Q: The site on this target features a tryptophan on a strand, near the face of a helix. The target is a polynucleotide kinase PNKP phosphatase domain-containing protein from Streptomyces, and the binder is a 66-residue minibinder.

Target sequence: MNDQPPVEPYVADPSLPSAVMCDIDGTLALRGDRGPYDFTRCDEDLLNVSVRQALHSFRRADDDVIVLLSGRGEEHREKTEEWLRRHEVPYDELWMRAAGDGRRDDVVKAELFDRHVRHRFAVRVSLDDRDRVVAVWRRMGLPTWQVNYGDF

Starting binder: MEQELLSSVDGFFLFRLRDEDGNEFVAIVFVTKKQLDVFDAETGEEYDFEAIFKDNDAEIEMYRKR

Predicted starting complex, target first:
């Protein structure tokens, strides 16, 4: 039994701007020798080149808005944005976990989606790696590409 | 060229391709537009491939144009 909160079904409204959603940790950013919870060193992460190029492909094909949703806390925003700029990652918006929010990643990302994305964009696909988050997207009916299968 | 379907959503397909030399590519097929973007999985360098859509778009073959 899944103990995630209920999610409202999602059906894209074609009158809204088209968008692609993308995760950062484990999707765009690959940690090297840092621990999975050591976000103070997130500026040292390696780029997943395939994911960046996929974002460029969506932008080139249909001028999709690119929205990044991250479970990283807002206190890491500056380092995260610097990393995205350095690696030339295309994006229009970045929404992150509120400072001090200790809830599970799937709960936080579902809330960020409802607050910032659901009523503003026609999301074509979400790119994510973590099984738990991918399950949330698929339960609401959001097309999802699991970039790496996540066993964490 | 080996083809492995990695993901399928309405209107889009994601493939991993591997050539005889072991180079890996990512291919994104935009079905409605009948377009294909292919890039080296490690470097992001783009390559010019062609897609042939078969069986009412149920089967896709890809080959490098040069």

How do they meet?

A: That tryptophan is the target's W145, and binder residues S7 and L14 lie against it. The binder's I28, F30 and F39 cover the target helix from S50 to A61, while its K33 pairs with target D62, and its D37 and E46 with target R60. All structures and outcomes here are computed, with no experiment behind them.

Q: What does the binder edit I28M do?

A: It is predicted to be neutral. On strand 3, isoleucine touches target A54, and the longer methionine also reaches S57 and F58. Elsewhere, binder Q35 meets target A61, while binder F12 loses target R124. The wider reach brings no net gain, so the starting design remains the running best.

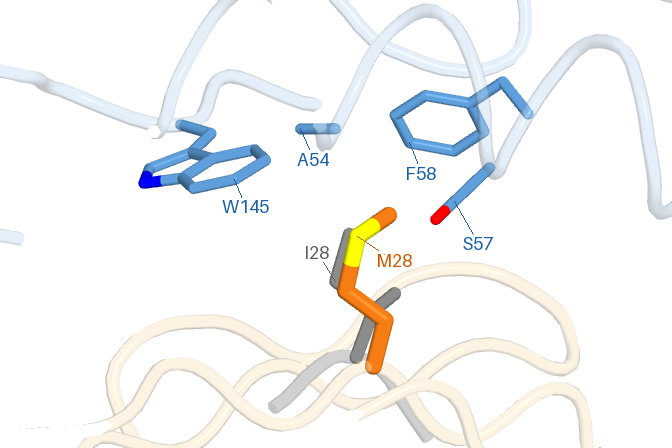
I28M beside target A54, S57, F58 and W145, with the old side chain gray, the new one orange and target residues blue. The close-ups each come from a single predicted structure, whose polar contacts are dashed; a bond that most other predictions lack is treated as absent in the text.

Q: What about Q35R together with E42K?

A: The pair is predicted to be beneficial and becomes the running best. Q35, on strand 4, has no steady contact, whereas arginine lies against target R60 and A61, despite sharing R60's charge. Loop position 42 only grazes target V49 either way, and binder K33 loses its hydrogen bond to the A61 backbone. The added packing may help, but neither edit can be credited alone.

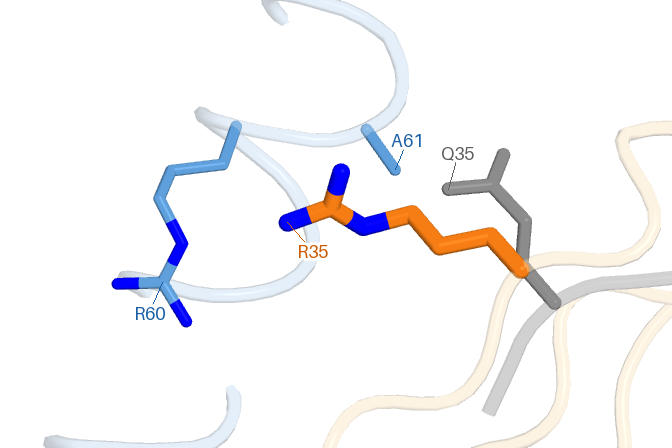
Q35R with target R60 and A61.

Q: How does a variant with L6E and F12Y fare?

A: It is predicted to be strongly deleterious, with no reliable placement on the target. In the running best, L6 on strand 1 touches target F152, and F12 on strand 2 sits among target F58, R124, V125 and W145. A charge or a hydroxyl may be costly in such largely nonpolar surroundings, though either edit could be responsible. Both are dropped.

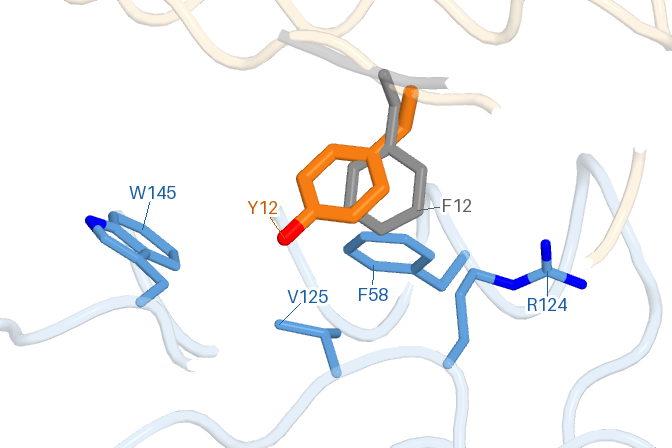
F12Y among target F58, R124, V125 and W145.

Q: And R16A with V26A?

A: Together they are predicted to be deleterious, and neither is kept. R16, on strand 2, brushes target D151 and F152, which alanine no longer does. On strand 3, position 26 touches F152 as either valine or alanine. Losing a positive charge near D151, or some nonpolar bulk near F152, could account for the result.

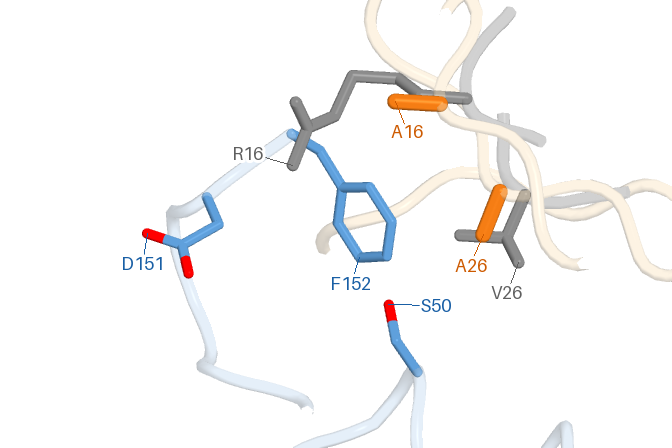
V26A and R16A with target S50, D151 and F152.

Q: What happens with A58E?

A: The prediction is neutral, leaving the running best unchanged. This binder loop position has no lasting target contact with either side chain. Binder F39 picks up target A54, without evident benefit.

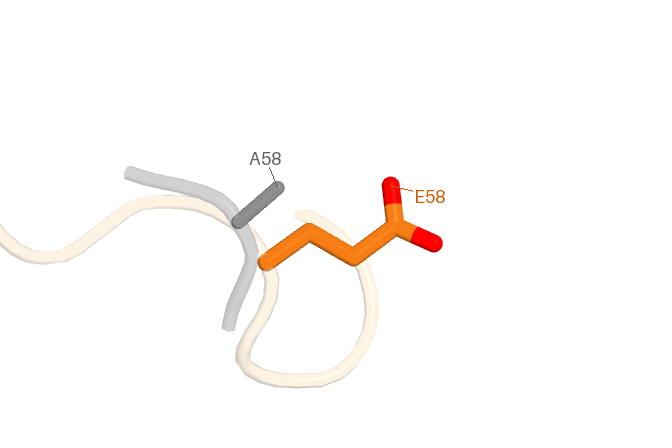
A58E, with no target residue close enough to draw.

Q: What does F12V do?

A: This edit is predicted to be beneficial and is carried forward. Valine keeps phenylalanine's contacts with target F58 and W145 but gives up R124 and V125, and binder K33 regains its hydrogen bond to the target's A61 backbone. A compact, strand-favoring side chain may let the binder settle more comfortably than a ring does.

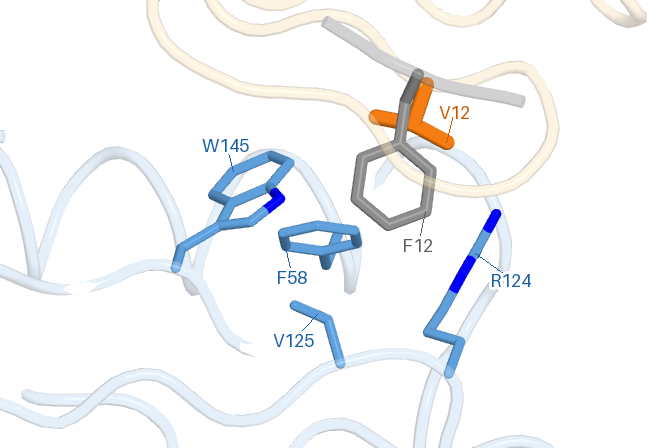
F12V with target F58, R124, V125 and W145.

Q: How about F39K?

A: It is predicted to be strongly deleterious and is discarded. The ring on strand 4 rests against S50 and Q53 of the target helix, and with lysine no dependable complex emerges. Those target residues are polar, yet they seem better served by a broad, flat surface than by a flexible, charged chain.

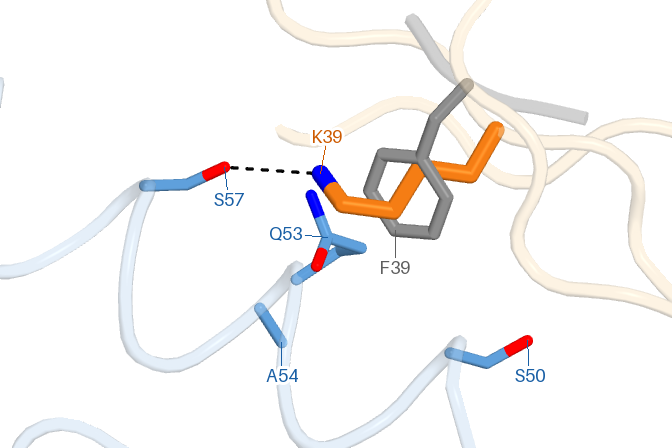
F39K beside target S50, Q53, A54 and S57.

Q: What comes of T43I?

A: This variant, too, is predicted to be strongly deleterious, so threonine stays. T43 sits in a loop and only skims target V49, yet the isoleucine variant cannot be placed with confidence. The contacts do not explain this. The hydroxyl might help hold the loop's shape.

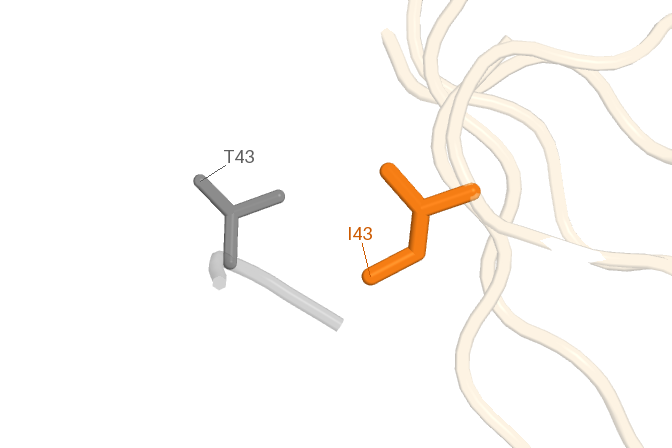
T43I laid onto the earlier design's pose, with no target residue near enough to draw.

Q: And S7N?

A: Predicted to be beneficial, it joins the running best. Serine on strand 1 both touches and hydrogen-bonds to target W145. Asparagine keeps the touch, while a backbone hydrogen bond now links binder S8 to W145. Farther off, target R60 loses both its close approach to the like-charged binder R35 and its salt bridge with binder D37. The backbone bond or the eased repulsion may underlie the gain.

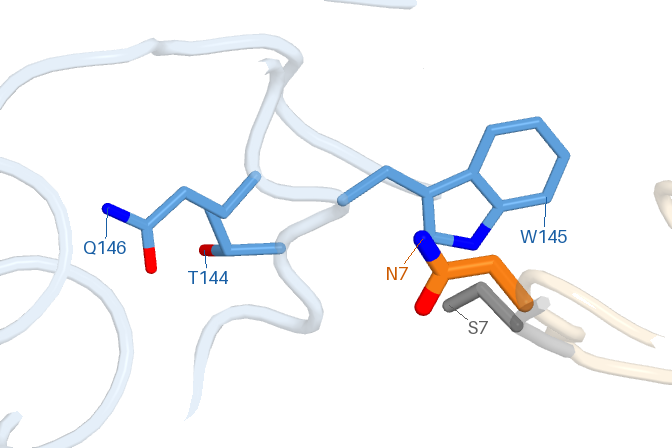
S7N alongside target T144, W145 and Q146.

Q: What does V26I change?

A: Its effect is predicted to be neutral, and valine is retained. In the running best, V26 makes only glancing contact with target S50 and F152. The larger isoleucine rests more fully on F152, and binder R16 forms a salt bridge with target D151, but these bring no overall advantage.

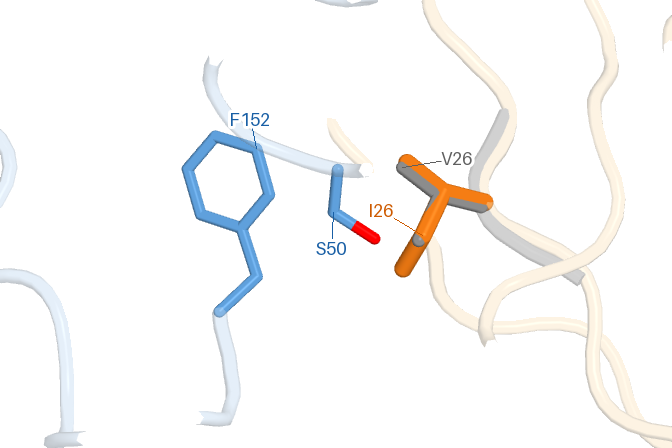
V26I with target S50 and F152.

Q: What if I28M is combined with E46D?

A: The combination is predicted to be neutral and is not adopted. Methionine extends from target A54 to S57, F58 and W145. In the loop, the shorter aspartate keeps the salt bridge to target R60 but loses the hydrogen bond to Q53. Binder V12 also loses W145, and binder R35 again nears R60's charge. Gains and losses may cancel, though I28M alone also shows no benefit in the starting design.

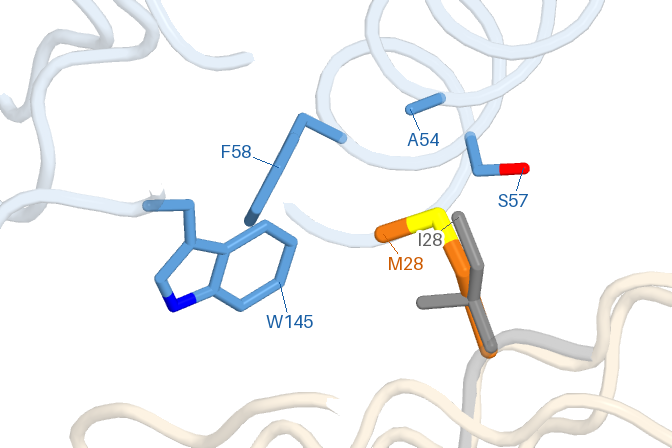
I28M with target A54, S57, F58 and W145.

Q: How does F30R fare?

A: The prediction is strongly deleterious, so phenylalanine stays. From strand 3, F30 covers target S57, F58 and A61, while the arginine variant has no convincing docked arrangement. Arginine probably puts a charge where the helix presents a mostly nonpolar patch.

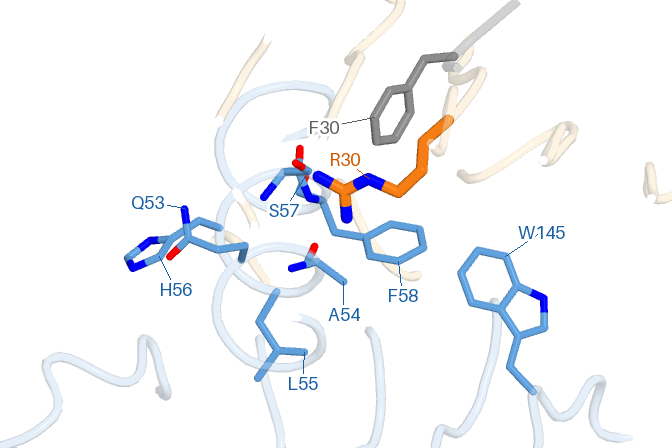
F30R laid onto the earlier design's pose, near target residues including A54, S57, F58 and W145.

Q: What about D48P?

A: It is predicted to be neutral, and the running best stands. Neither residue engages the target from this loop, which appears to tolerate proline's rigid backbone. The salt bridge between binder R16 and target D151 turns up again, still without a gain.

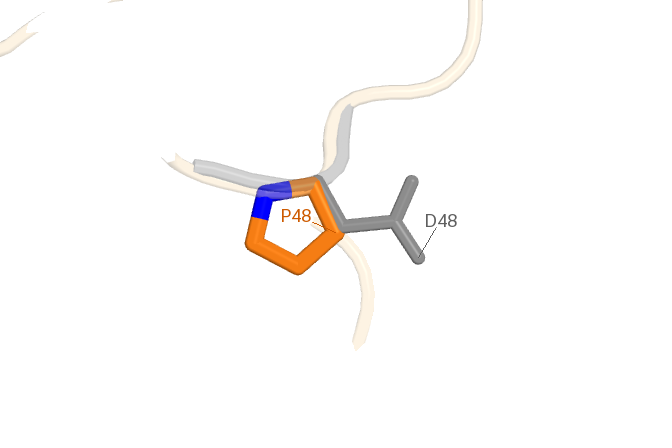
D48P, with no target residue within drawing range.

Q: And F30R paired with E59N?

A: This pair is predicted to be strongly deleterious and is set aside. F30's contacts with target S57, F58 and A61 give way to a complex too uncertain to interpret. Binder E59 lies in a loop with no steady target contact. Since F30R fares similarly alone, it is the likely cause, and E59N offers no rescue.

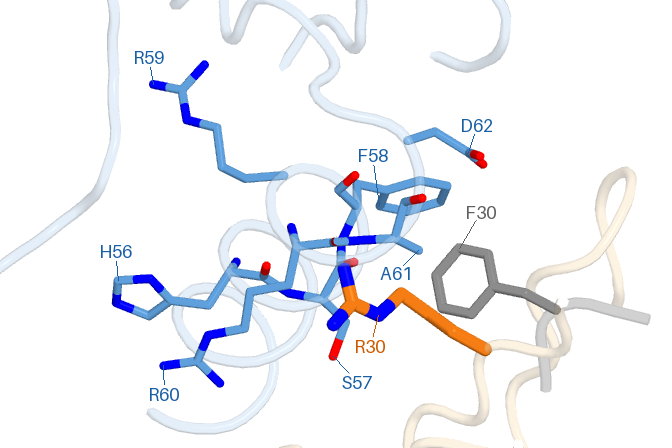
F30R laid onto the earlier design's pose, beside target residues H56 through D62.

Q: What does V9A do?

A: The edit is predicted to be neutral and is not kept. On strand 1, alanine holds the same contacts as valine, with target V125, P143 and W145. Neighboring binder D10 settles against target R124, adding a salt bridge and a backbone hydrogen bond. These may only offset the smaller nonpolar surface.

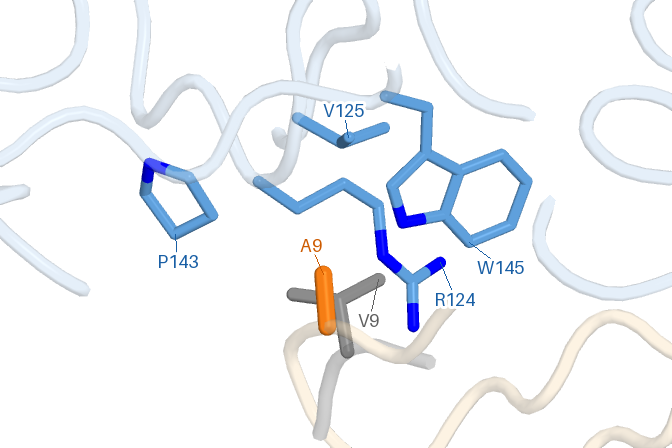
V9A with target R124, V125, P143 and W145.

Q: How about G11D?

A: A neutral effect is predicted here as well, so glycine remains. The loop glycine has no steady partner on the target, whereas aspartate forms a salt bridge with target R124. Meanwhile, binder V9 loses target V125. Surface salt bridges often yield little because water already stabilizes both charges, which may apply here.

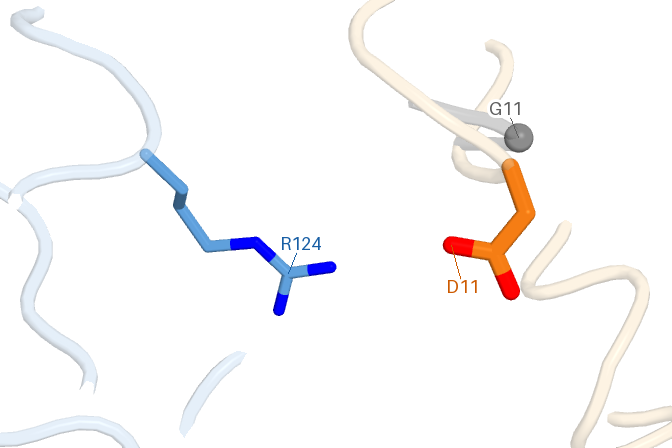
G11D with target R124.

Q: What happens with V29A?

A: It is predicted to be beneficial and enters the running best. Neither valine nor alanine makes steady contact with the target, so the contacts offer no explanation. Lying between I28 and F30 on strand 3, this side chain presumably points the opposite way and might affect how the binder's sheet sits.

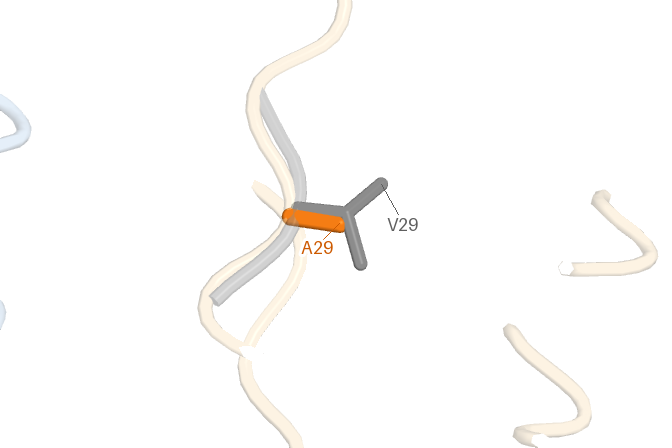
V29A, with no target residue close enough to show.

Q: Which design is best overall?

A: The one carrying S7N, F12V, V29A, Q35R and E42K. It is predicted to be far better than the start, with a confidently modelled interface.

Its sequence is: MEQELLNSVDGVFLFRLRDEDGNEFVAIAFVTKKRLDVFDAKTGEEYDFEAIFKDNDAEIEMYRKR

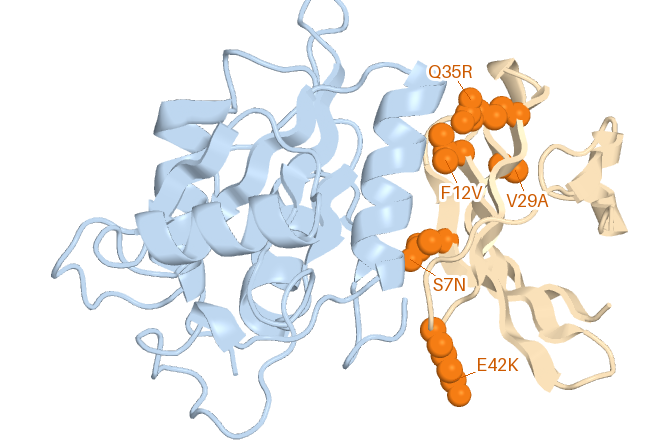
The whole final complex, with the target pale blue, the binder pale orange and side chains that differ from the start as orange spheres.

Q: So what does this target want from a binder?

A: The predictions favor a nonpolar sheet face covering the target's helix and W145. Along the helix, that means aromatic rings at binder F30, over target S57, F58 and A61, and at binder F39, over target S50 and Q53. Between them, binder position 28 accepts isoleucine or methionine. Around target W145, they favor binder N7 with the nonpolar V9 and L14, plus a compact V12 against target F58. Binder position 26 takes valine or isoleucine beside target F152.

Polar side chains complete the modelled interface. Binder K33 meets target D62 and the A61 backbone, binder D37 hydrogen-bonds to target S57, and binder E46 engages target Q53 and R60. Binder R35 lies along target R60 and A61. The loop with binder A41 and G44 makes backbone hydrogen bonds to target S50 and Q53. Threonine is favored within that loop at 43, as is alanine at binder position 29, although they have little or no target contact.

The predictions argue against replacing either helix-facing ring with a positive charge, and against isoleucine at 43. They also disfavor L6E with F12Y, and R16A with V26A, at least as pairs. Longer side chains at 26 and 28, or extra salt bridges to target R124 and D151, bring no predicted gain, so added contacts alone are a poor guide at this site.